# Fitting an antibody Fv to the aromatic and charged face of a cupin

How does one binder cover a patch of exposed aromatic rings while also satisfying the charges and backbone groups around it? That was the problem posed by this cupin type-2 domain-containing protein from Gammaproteobacteria. All structures and binding effects described here came from prediction, and none was measured.

Target: MEQTNVAKQWAGRGFSCAIWTDPPGRVWADFVHDADEIVMLIDGEIEVSFRGRTLHPQPGEEVLIPAGTSHTVRNIGKTTNHWYCGYRLARSE

Starting Fv: VH: QVQLVQSGAEVKKTGSSVKVSCKASGYGETIDNVHWVRQAPGQALEWMGHFDDEKDEAKYNDKFKGRVTLTVDRSMSTAYMELSSLRSEDTAMYYCKTDGPGVAYWGQGTMVTVSS VL: DIVMTQSPDSLAVSLGERATINCKSSQSLFNPISLINYLTWYQQKPGQPPKLLIYWALFRASGVPDRFSGSGSGTDFTLTISSLQAEDVAVYYCQNGYKSPLTFGQGTKVEIK

The predicted pose of the binder on its target:
């Protein structure tokens, strides 16, 4: 799905939409963000872990990571992967 | 988690070249999309360029106009910045950095002193 | 080139008081596809490399205290320290992350009044 289409869908839900690229073996361990986050694989392989869960979403499957939740993202594949990252734009203050 | 370790301080003469290394270490880390930033003593930060690993090419600040060459040795997890035709105004602290989601990793800096 | 202009150049604030730093870009840093403003804030203490505070104008980096916040969009951005602490004495930089060259502001020095 092209970024323009995903970006429009996510914008309608109040989320930004950027692409992130990880080489094989990249680990982003124990990250915490102030906003809800959507992660969605474009190609390659990805592992997402939070709250004692470990997920291996397929391309196009969204993973919602609530604000304030420690999470880990890994490229468990043998190739460079690409994935969408969206943050909820409106903060509850 | 990720450390960027830069080569040691250098003293160079005007007209010569310097090559600064930046080695990534840490669990599961490779050198990827490294930016180079310098800071003259008492001055602001200045972006020099970055190496785009996916495209296997560098992008430069035109201010340096062909004097900067950025390369990567992936087998050594090391990025390099070479600055040629050194001038006294190139005296600065040189930093490498790489970015992650919500995090930035900076090298410790390499002081390059250029004298006539 | 996108010119990044910070104000003020220096700022003295009493402990526990609010510090406000402004950053203005000569061109919009907003991408209408991603809905991201590509503006980054850094803190730099003497003798240290810069430290990431705020990315994409709004989001606090992991481990950055809650007293730091970013706001703004387009060409006008603000870093706020809600209750200044002694360890916040530093120079603060904004950076354009949208288009090369990825220019920095001139810096704002924050001191205890």
């Amino acid at each position: 799905m092209e970024q323009t289409n995903v970006a429009k869908q996510w914008a309608g839900r109040g989320f930004s939409c950027a692409i992130w690229t990880d080489p094989p073996g990249r680990v982003w361990a124990d990250f915490v963000h102030d906003a809800d986050e959507i992660v969605m694989l474009i190609d390659g392989e990805i592992e997402v872990s939070f709250r004692g869960r470990t997920l291996h979403p397929q391309p196009g499957e969204e993973v919602l990571i609530p604000a304030g939740t420690s999470h880990t993202v890994r490229n468990i594949g043998k190739t460079t992967n690409h994935w969408y990252c969206g943050y909820r734009l409106a903060r509850s203050e | 988690q990720v450390q960027l370790v830069q080569s040691g301080a250098e003293v160079k003469k005007t007209g010569s070249s310097v090559k600064v290394s930046c080695k990534a270490s840490g669990y599961g880390e490779t050198i990827d999309n490294v930016h180079w930033v310098r800071q003259a003593p008492g001055q602001a930060l200045e972006w020099m360029g970055h190496f785009d690993d996916e495209k296997d090419e560098a992008k430069y600040n035109d201010k340096f106009k062909g004097r900067v060459t950025l390369t990567v040795d992936r087998s050594m997890s090391t990025a390099y910045m070479e600055l040629s035709s050194l001038r006294s105004e190139d005296t600065a602290m040189y930093y490498c950095k790489t970015d992650g989601p919500g995090v930035a990793y900076w090298g410790q800096g390499t002081m390059v002193t250029v004298s006539s | 080139d996108i010119v990044m202009t910070q104000s003020p150049d220096s700022l003295a604030v009493s402990l526990g008081e609010r510090a406000t730093i402004n950053c203005k870009s000569s061109q919009s840093l907003f991408n209408p596809i991603s809905l991201i403003n590509y503006l980054t804030w850094y803190q730099q203490k003497p003798g240290q490399p810069p430290k990431l505070l705020i990315y994409w104008a709004l989001f606090r980096a992991s481990g950055v205290p809650d007293r730091f916040s970013g706001s703004g969009s387009g060409t006008d951005f603000t870093l706020t320290i809600s209750s200044l602490q002694a360890e916040d004495v530093a120079v603060y930089y904004c950076q354009n992350g949208y288009k090369s060259p990825l220019t920095f502001g001139q810096g704002t020095k924050v001191e205890i009044k």

HC and LC denote the antibody's heavy and light chains, numbered sequentially along each sequence shown. Each step mutated the reference, meaning the best design up to that point.

## CDR-L2 and the heavy-chain loops

Step 1 combined HC E54V/G100F with LC F59L. HC E54 had hydrogen-bonded to target H82, HC G100 had grazed target W20 and W28, and LC F59 had rested against target A35 and Y87. The variant was far less likely to bind, by the model, and was dropped. No reliable binding mode emerged. A lost hydrogen bond, a crowded CDR-H3 or a missing aromatic ring could each have contributed.

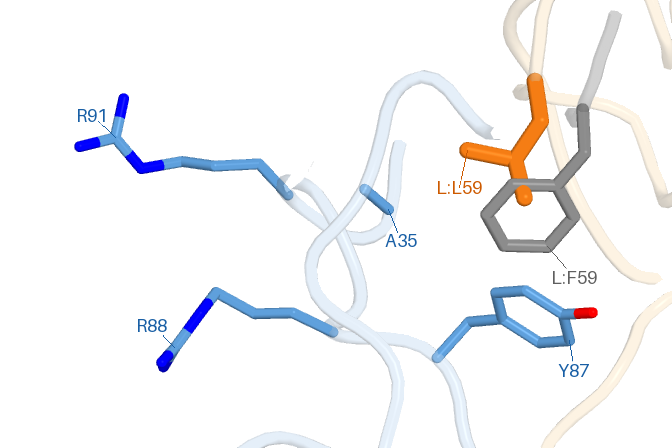
LC F59L near target A35, Y87, R88 and R91, with the old side chain gray, the new one orange and target residues blue. In every panel, a dashed line is a polar contact in that particular model; the discussion ignores those that don't recur across predictions.

Step 2 introduced HC Y105W and LC I33V/L58P. HC Y105 had brushed target W28, LC I33 had leaned on target Q3, and LC L58 had no consistent partner. The design ranked about level, so the reference stayed. HC W105 lay more fully against W28, LC V33 still reached Q3, and LC P58 remained out of contact, suggesting either tolerance or small effects that cancelled.

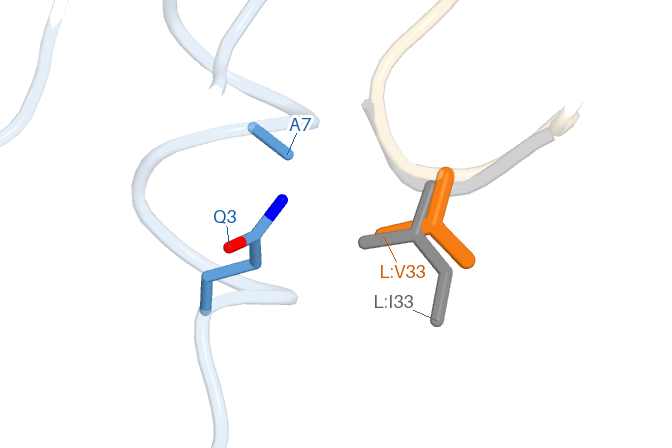
LC I33V beside target Q3 and A7.

Step 3 tested LC R60E alone, replacing a CDR-L2 arginine that formed a salt bridge with target D34. This was predicted to bind much more weakly and was discarded. The model could not place the Fv convincingly, probably because an attractive ion pair had become a meeting of carboxylates.

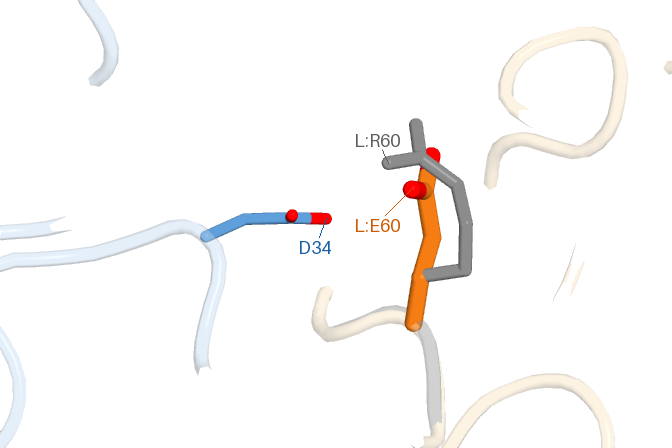
LC R60E, overlaid on the reference pose, with target D34.

Step 4 made HC E29Y/Y105R, changing the CDR-H1 glutamate paired with target R26 and the tyrosine at the edge of target W28. It came out behind in the prediction and was not kept. HC Y29 found no stable partner, while HC R105 only skimmed W28. The lost salt bridge may have mattered, but its effect could not be separated from that of the new arginine.

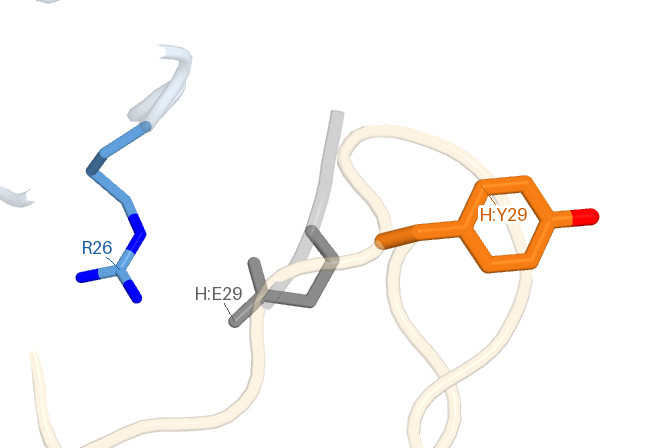
HC E29Y and target R26.

## The CDR3 loops and the aromatic patch

Step 5 paired HC A104S in CDR-H3 with LC G97L in CDR-L3, where neither original residue had steadily touched the target. The variant ranked higher and became the reference. The new residues made no steady contact either, so the contacts did not explain the gain. An indirect effect on loop shape was one possibility.

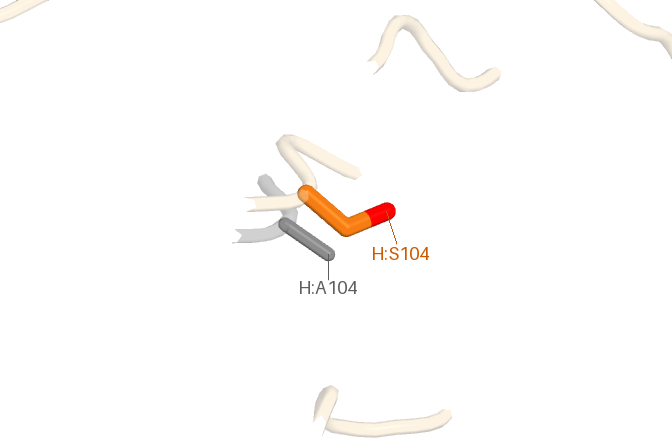
HC A104S, with no target residue close enough to be drawn.

Step 6 was LC W56Y, at a CDR-L2 tryptophan lying against target A18 and Y87. It was predicted to bind more tightly and was carried forward. The tyrosine kept Y87 but gave up A18. Elsewhere, HC E54 gained a hydrogen bond to target T21, while those from LC Y55 to target Y87 and from LC S62 to the target V32 backbone disappeared. Perhaps the smaller ring let the Fv settle more comfortably, since the mixed contact changes offered no clear explanation.

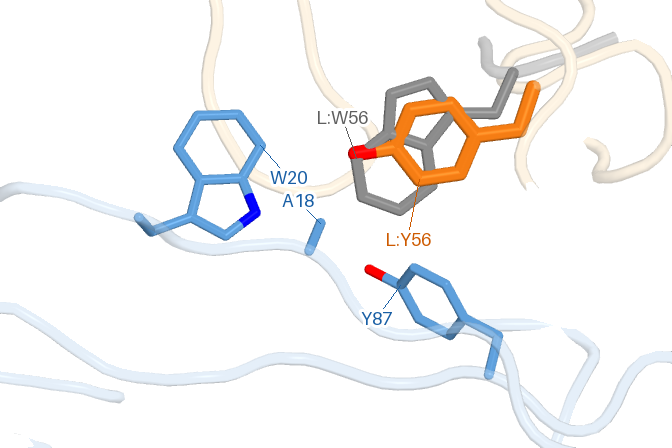
LC W56Y among target A18, W20 and Y87.

## CDR-L1 and the loop around target C17

In step 7, LC S34T altered a residue whose backbone hydrogen-bonded to that of target C17. The prediction was essentially unchanged, and serine stayed. Threonine preserved the bond and added some packing against C17, which suggested that the main chain did most of the work here.

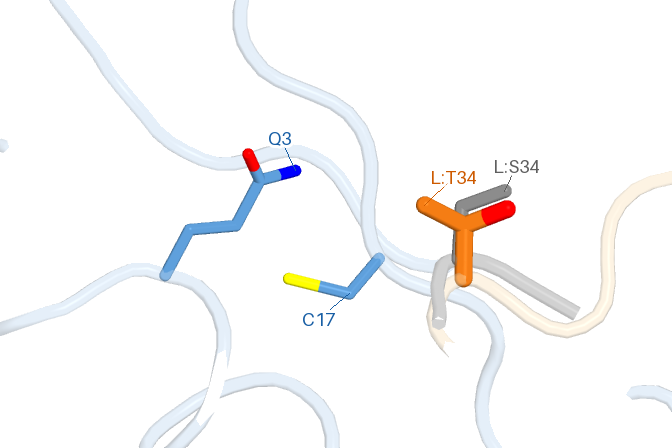
LC S34T near target Q3 and C17.

Step 8 brought together HC E29M and LC S34D/S62M. In this reference, HC E29 no longer held a steady contact, LC S34 retained its backbone bond to target C17, and LC S62 just reached target V32. The combination came out ahead in the prediction and became the reference.

HC M29 grazed target R26, LC D34 kept the backbone bond while nestling against C17, and LC M62 lay on target F31. In CDR-H1, HC G28 gained a backbone hydrogen bond with target V27, and HC T30 gained a hydrogen bond to R26. Methionine is well suited to covering an aromatic ring, but no single mutation could take the credit.

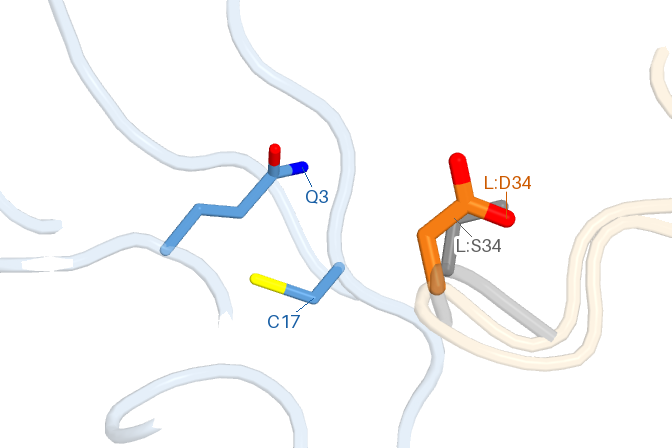
LC S34D near target Q3 and C17.

Step 9 tried HC Y27Q with LC I36Y. HC Y27 had covered target V27 and hydrogen-bonded to target R74, while LC I36 had sat against target S16 and A18. The design ranked far lower and was set aside. HC Q27 lost both partners. LC Y36 kept its neighbors, added a hydrogen bond to S16 and reached target Y87, and HC P101 picked up target F31. However, LC Y56 came off Y87 and LC D34 stopped packing against C17. The bulkier ring may have displaced its neighbors, compounding the loss in CDR-H1.

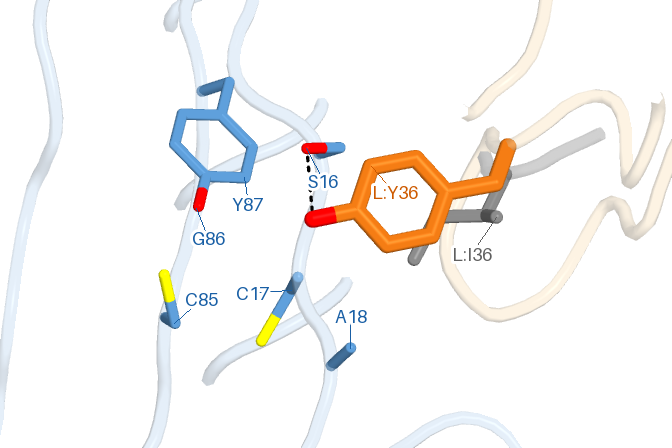
LC I36Y with target S16, C17, A18 and Y87.

## The charged and polar rim

Step 10 comprised HC D32M/D99W and LC R60H. HC D32 had touched target P23 and formed a salt bridge with target R26, HC D99 had lightly met target W20 and W28, and LC R60 had paired with target D34. By the model, binding became far less likely, and the reference stood. No dependable complex was found. Methionine has no charge and histidine is mostly neutral, so both ion pairs were presumably lost, and the tryptophan may have added crowding.

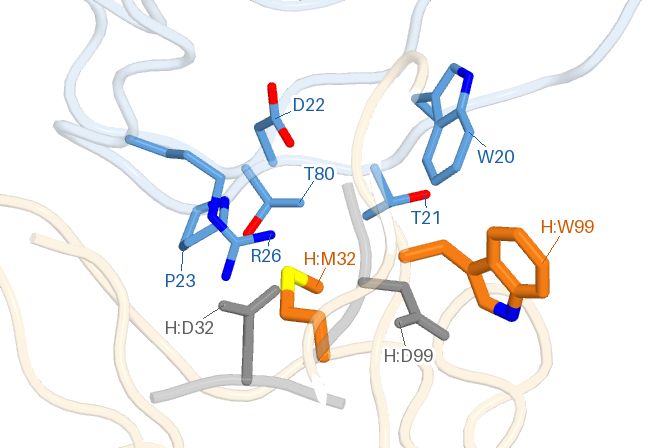
HC D32M/D99W near target W20, T21, P23 and R26.

Step 11 made HC D32N and LC I33V/R60Y, changing the same partners of target R26 and D34, plus an isoleucine that now only brushed target A7. It was predicted to bind more weakly and was not adopted. HC N32 stayed on target P23 without the salt bridge, and LC V33 skimmed target T4 and A7. LC Y60 lay against D34 and target R91, with hydrogen bonds to both, the former involving backbone. HC T30 left P23 and traded its hydrogen bond to R26 for one involving backbone. The neutral contacts apparently could not replace the ion pairs.

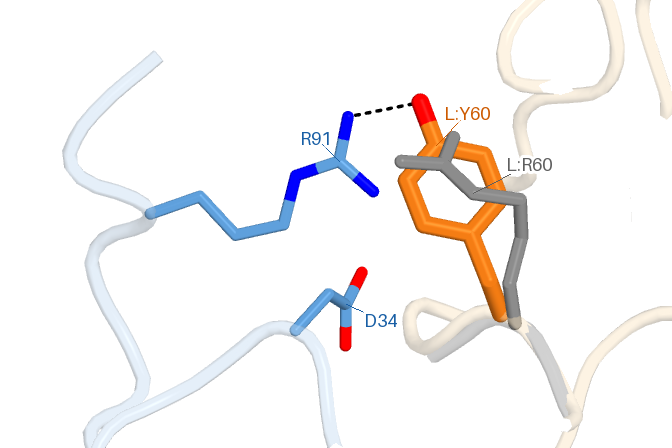
LC R60Y with target D34 and R91.

Step 12 combined HC E54D with LC Y55G/F59W. HC E54 had hydrogen-bonded to target H82. The framework residue LC Y55 had bonded to target H33 and flanked target Y87, while LC F59 had contacted A35 and Y87. The variant fell far behind in the prediction and was dropped, with no trustworthy pose. Removing the tyrosine ring plausibly left a cavity, although the shorter acid or the larger tryptophan could also have been responsible.

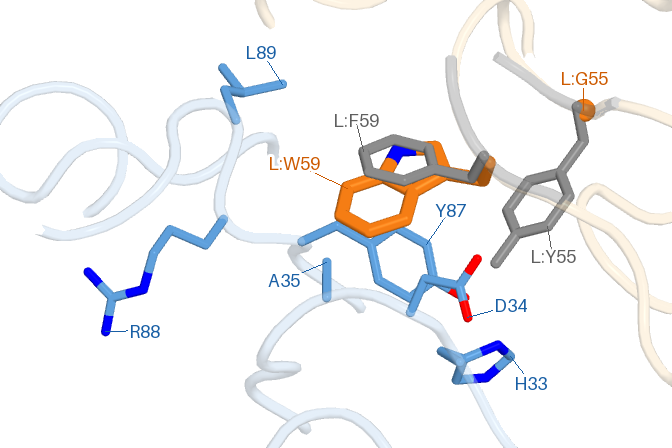
LC Y55G/F59W, overlaid on the reference pose, near target H33, A35 and Y87.

Step 13 was HC G28R/E54H, at the glycine sharing a backbone hydrogen bond with target V27 and the glutamate bonded to target H82. It ranked lower, leaving the reference in place. HC R28 touched V27 without the backbone bond and brought positive charge close to target R74, which lost its hydrogen bond from HC Y27. HC H54 hardly reached H82, though HC T30 gained a backbone bond to target R26. Charge repulsion and the lost hydrogen bonds were likely contributors.

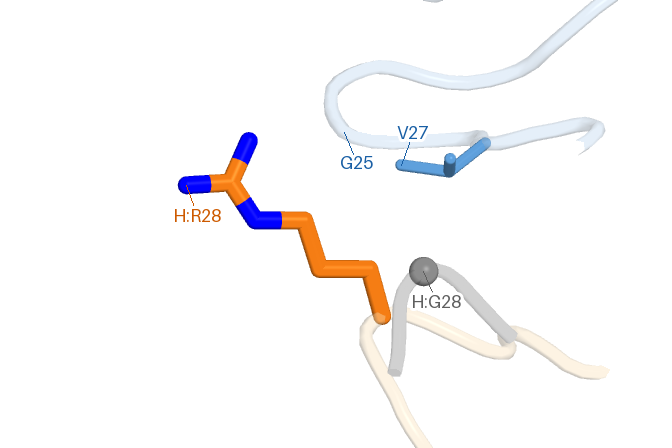
HC G28R beside target G25 and V27.

## The light chain and the N-terminal helix

Step 14 introduced HC K55E and LC I33L/D34G. HC K55 had no regular partner, LC I33 had grazed target A7, and LC D34 had met target C17 through packing and a backbone bond. The design was more likely to bind, by the model, and became the reference. LC L33 settled against Q3, T4 and A7 of the target helix, LC G34 retained the backbone bond, and HC E55 stayed out of contact. Leucine's shape may have suited the helix better, perhaps helped by the flexible glycine, but neither was tested alone.

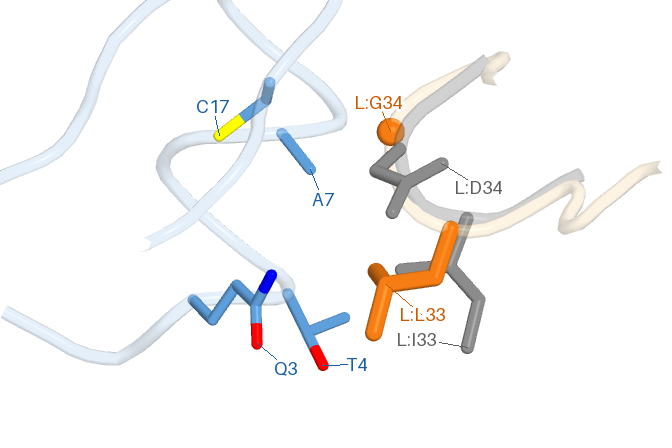
LC I33L/D34G with target Q3, T4, A7 and C17.

Step 15 restored earlier residues through LC G34D/Y56W/M62S. G34 had bonded to the target C17 backbone, Y56 had rested on target Y87, and M62 had covered target F31 and V32. The variant was predicted to bind much more weakly and was rejected.

LC D34 kept the backbone bond, LC W56 touched target A18, W20 and Y87, and LC S62 bonded to the V32 backbone. Hydrogen bonds returned from HC E54 to target T21 and from LC Y55 to Y87. Meanwhile, packing was lost between HC Y27 and target V27, HC T30 and target R26, and LC L33 and target T4. As in step 6, tryptophan's broader contact went with a poorer prediction, possibly because it shifted the whole Fv.

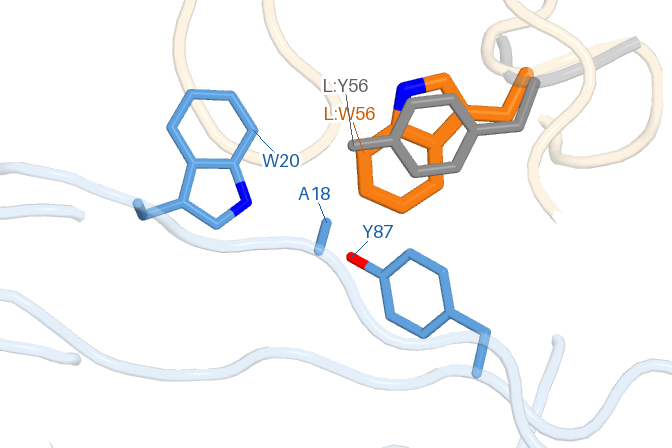
LC Y56W among target A18, W20 and Y87.

## The interface as a whole

The best design came from step 14 and carried HC E29M/K55E/A104S and LC I33L/S34G/W56Y/S62M/G97L. It ranked far above the start, with a confidently predicted interface.

Final Fv: VH: QVQLVQSGAEVKKTGSSVKVSCKASGYGMTIDNVHWVRQAPGQALEWMGHFDDEEDEAKYNDKFKGRVTLTVDRSMSTAYMELSSLRSEDTAMYYCKTDGPGVSYWGQGTMVTVSS VL: DIVMTQSPDSLAVSLGERATINCKSSQSLFNPLGLINYLTWYQQKPGQPPKLLIYYALFRAMGVPDRFSGSGSGTDFTLTISSLQAEDVAVYYCQNLYKSPLTFGQGTKVEIK

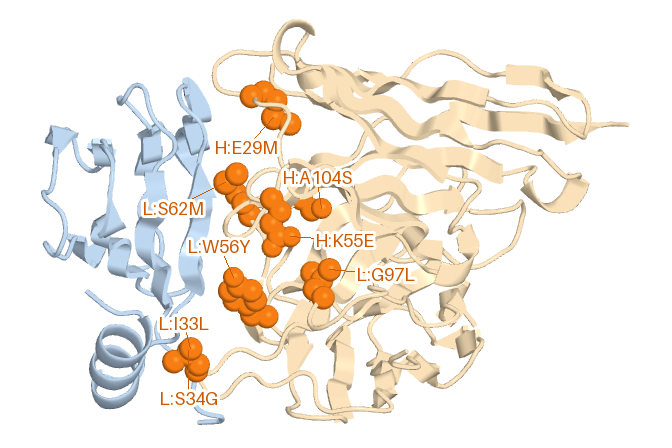
The final complex, with the target pale blue, the binder pale orange and side chains differing from the start as orange spheres.

The predictions favored a hydrophobic center with matched charges around it. HC P101 and V103, neither of which was mutated, together covered target W20, W28, F31 and W83. Target Y87 was met by aromatics at LC 55, 56 and 59, with tyrosine preferred over tryptophan at 56. The favored design also placed LC M62 on target F31 and V32, LC L33 and L35 along the helix, and a compact LC I36 on target S16 and A18. LC 34 supplied a backbone bond to target C17 with every side chain tried.

At the rim, the clearest preference was for a positive residue at LC 60, facing target D34. Evidence from combined mutations also favored an acid at HC 32 for target R26, glutamate at HC 54 for target H82, and HC Y27 and G28 beside target V27, with HC T30 adding hydrogen bonds to R26. The model argued against like charges facing target D34 or R74, although LC D66 remained near D34 as an untested liability. It also gave reason to avoid bulky replacements in the center, where additional contacts could come with a poorer predicted fit.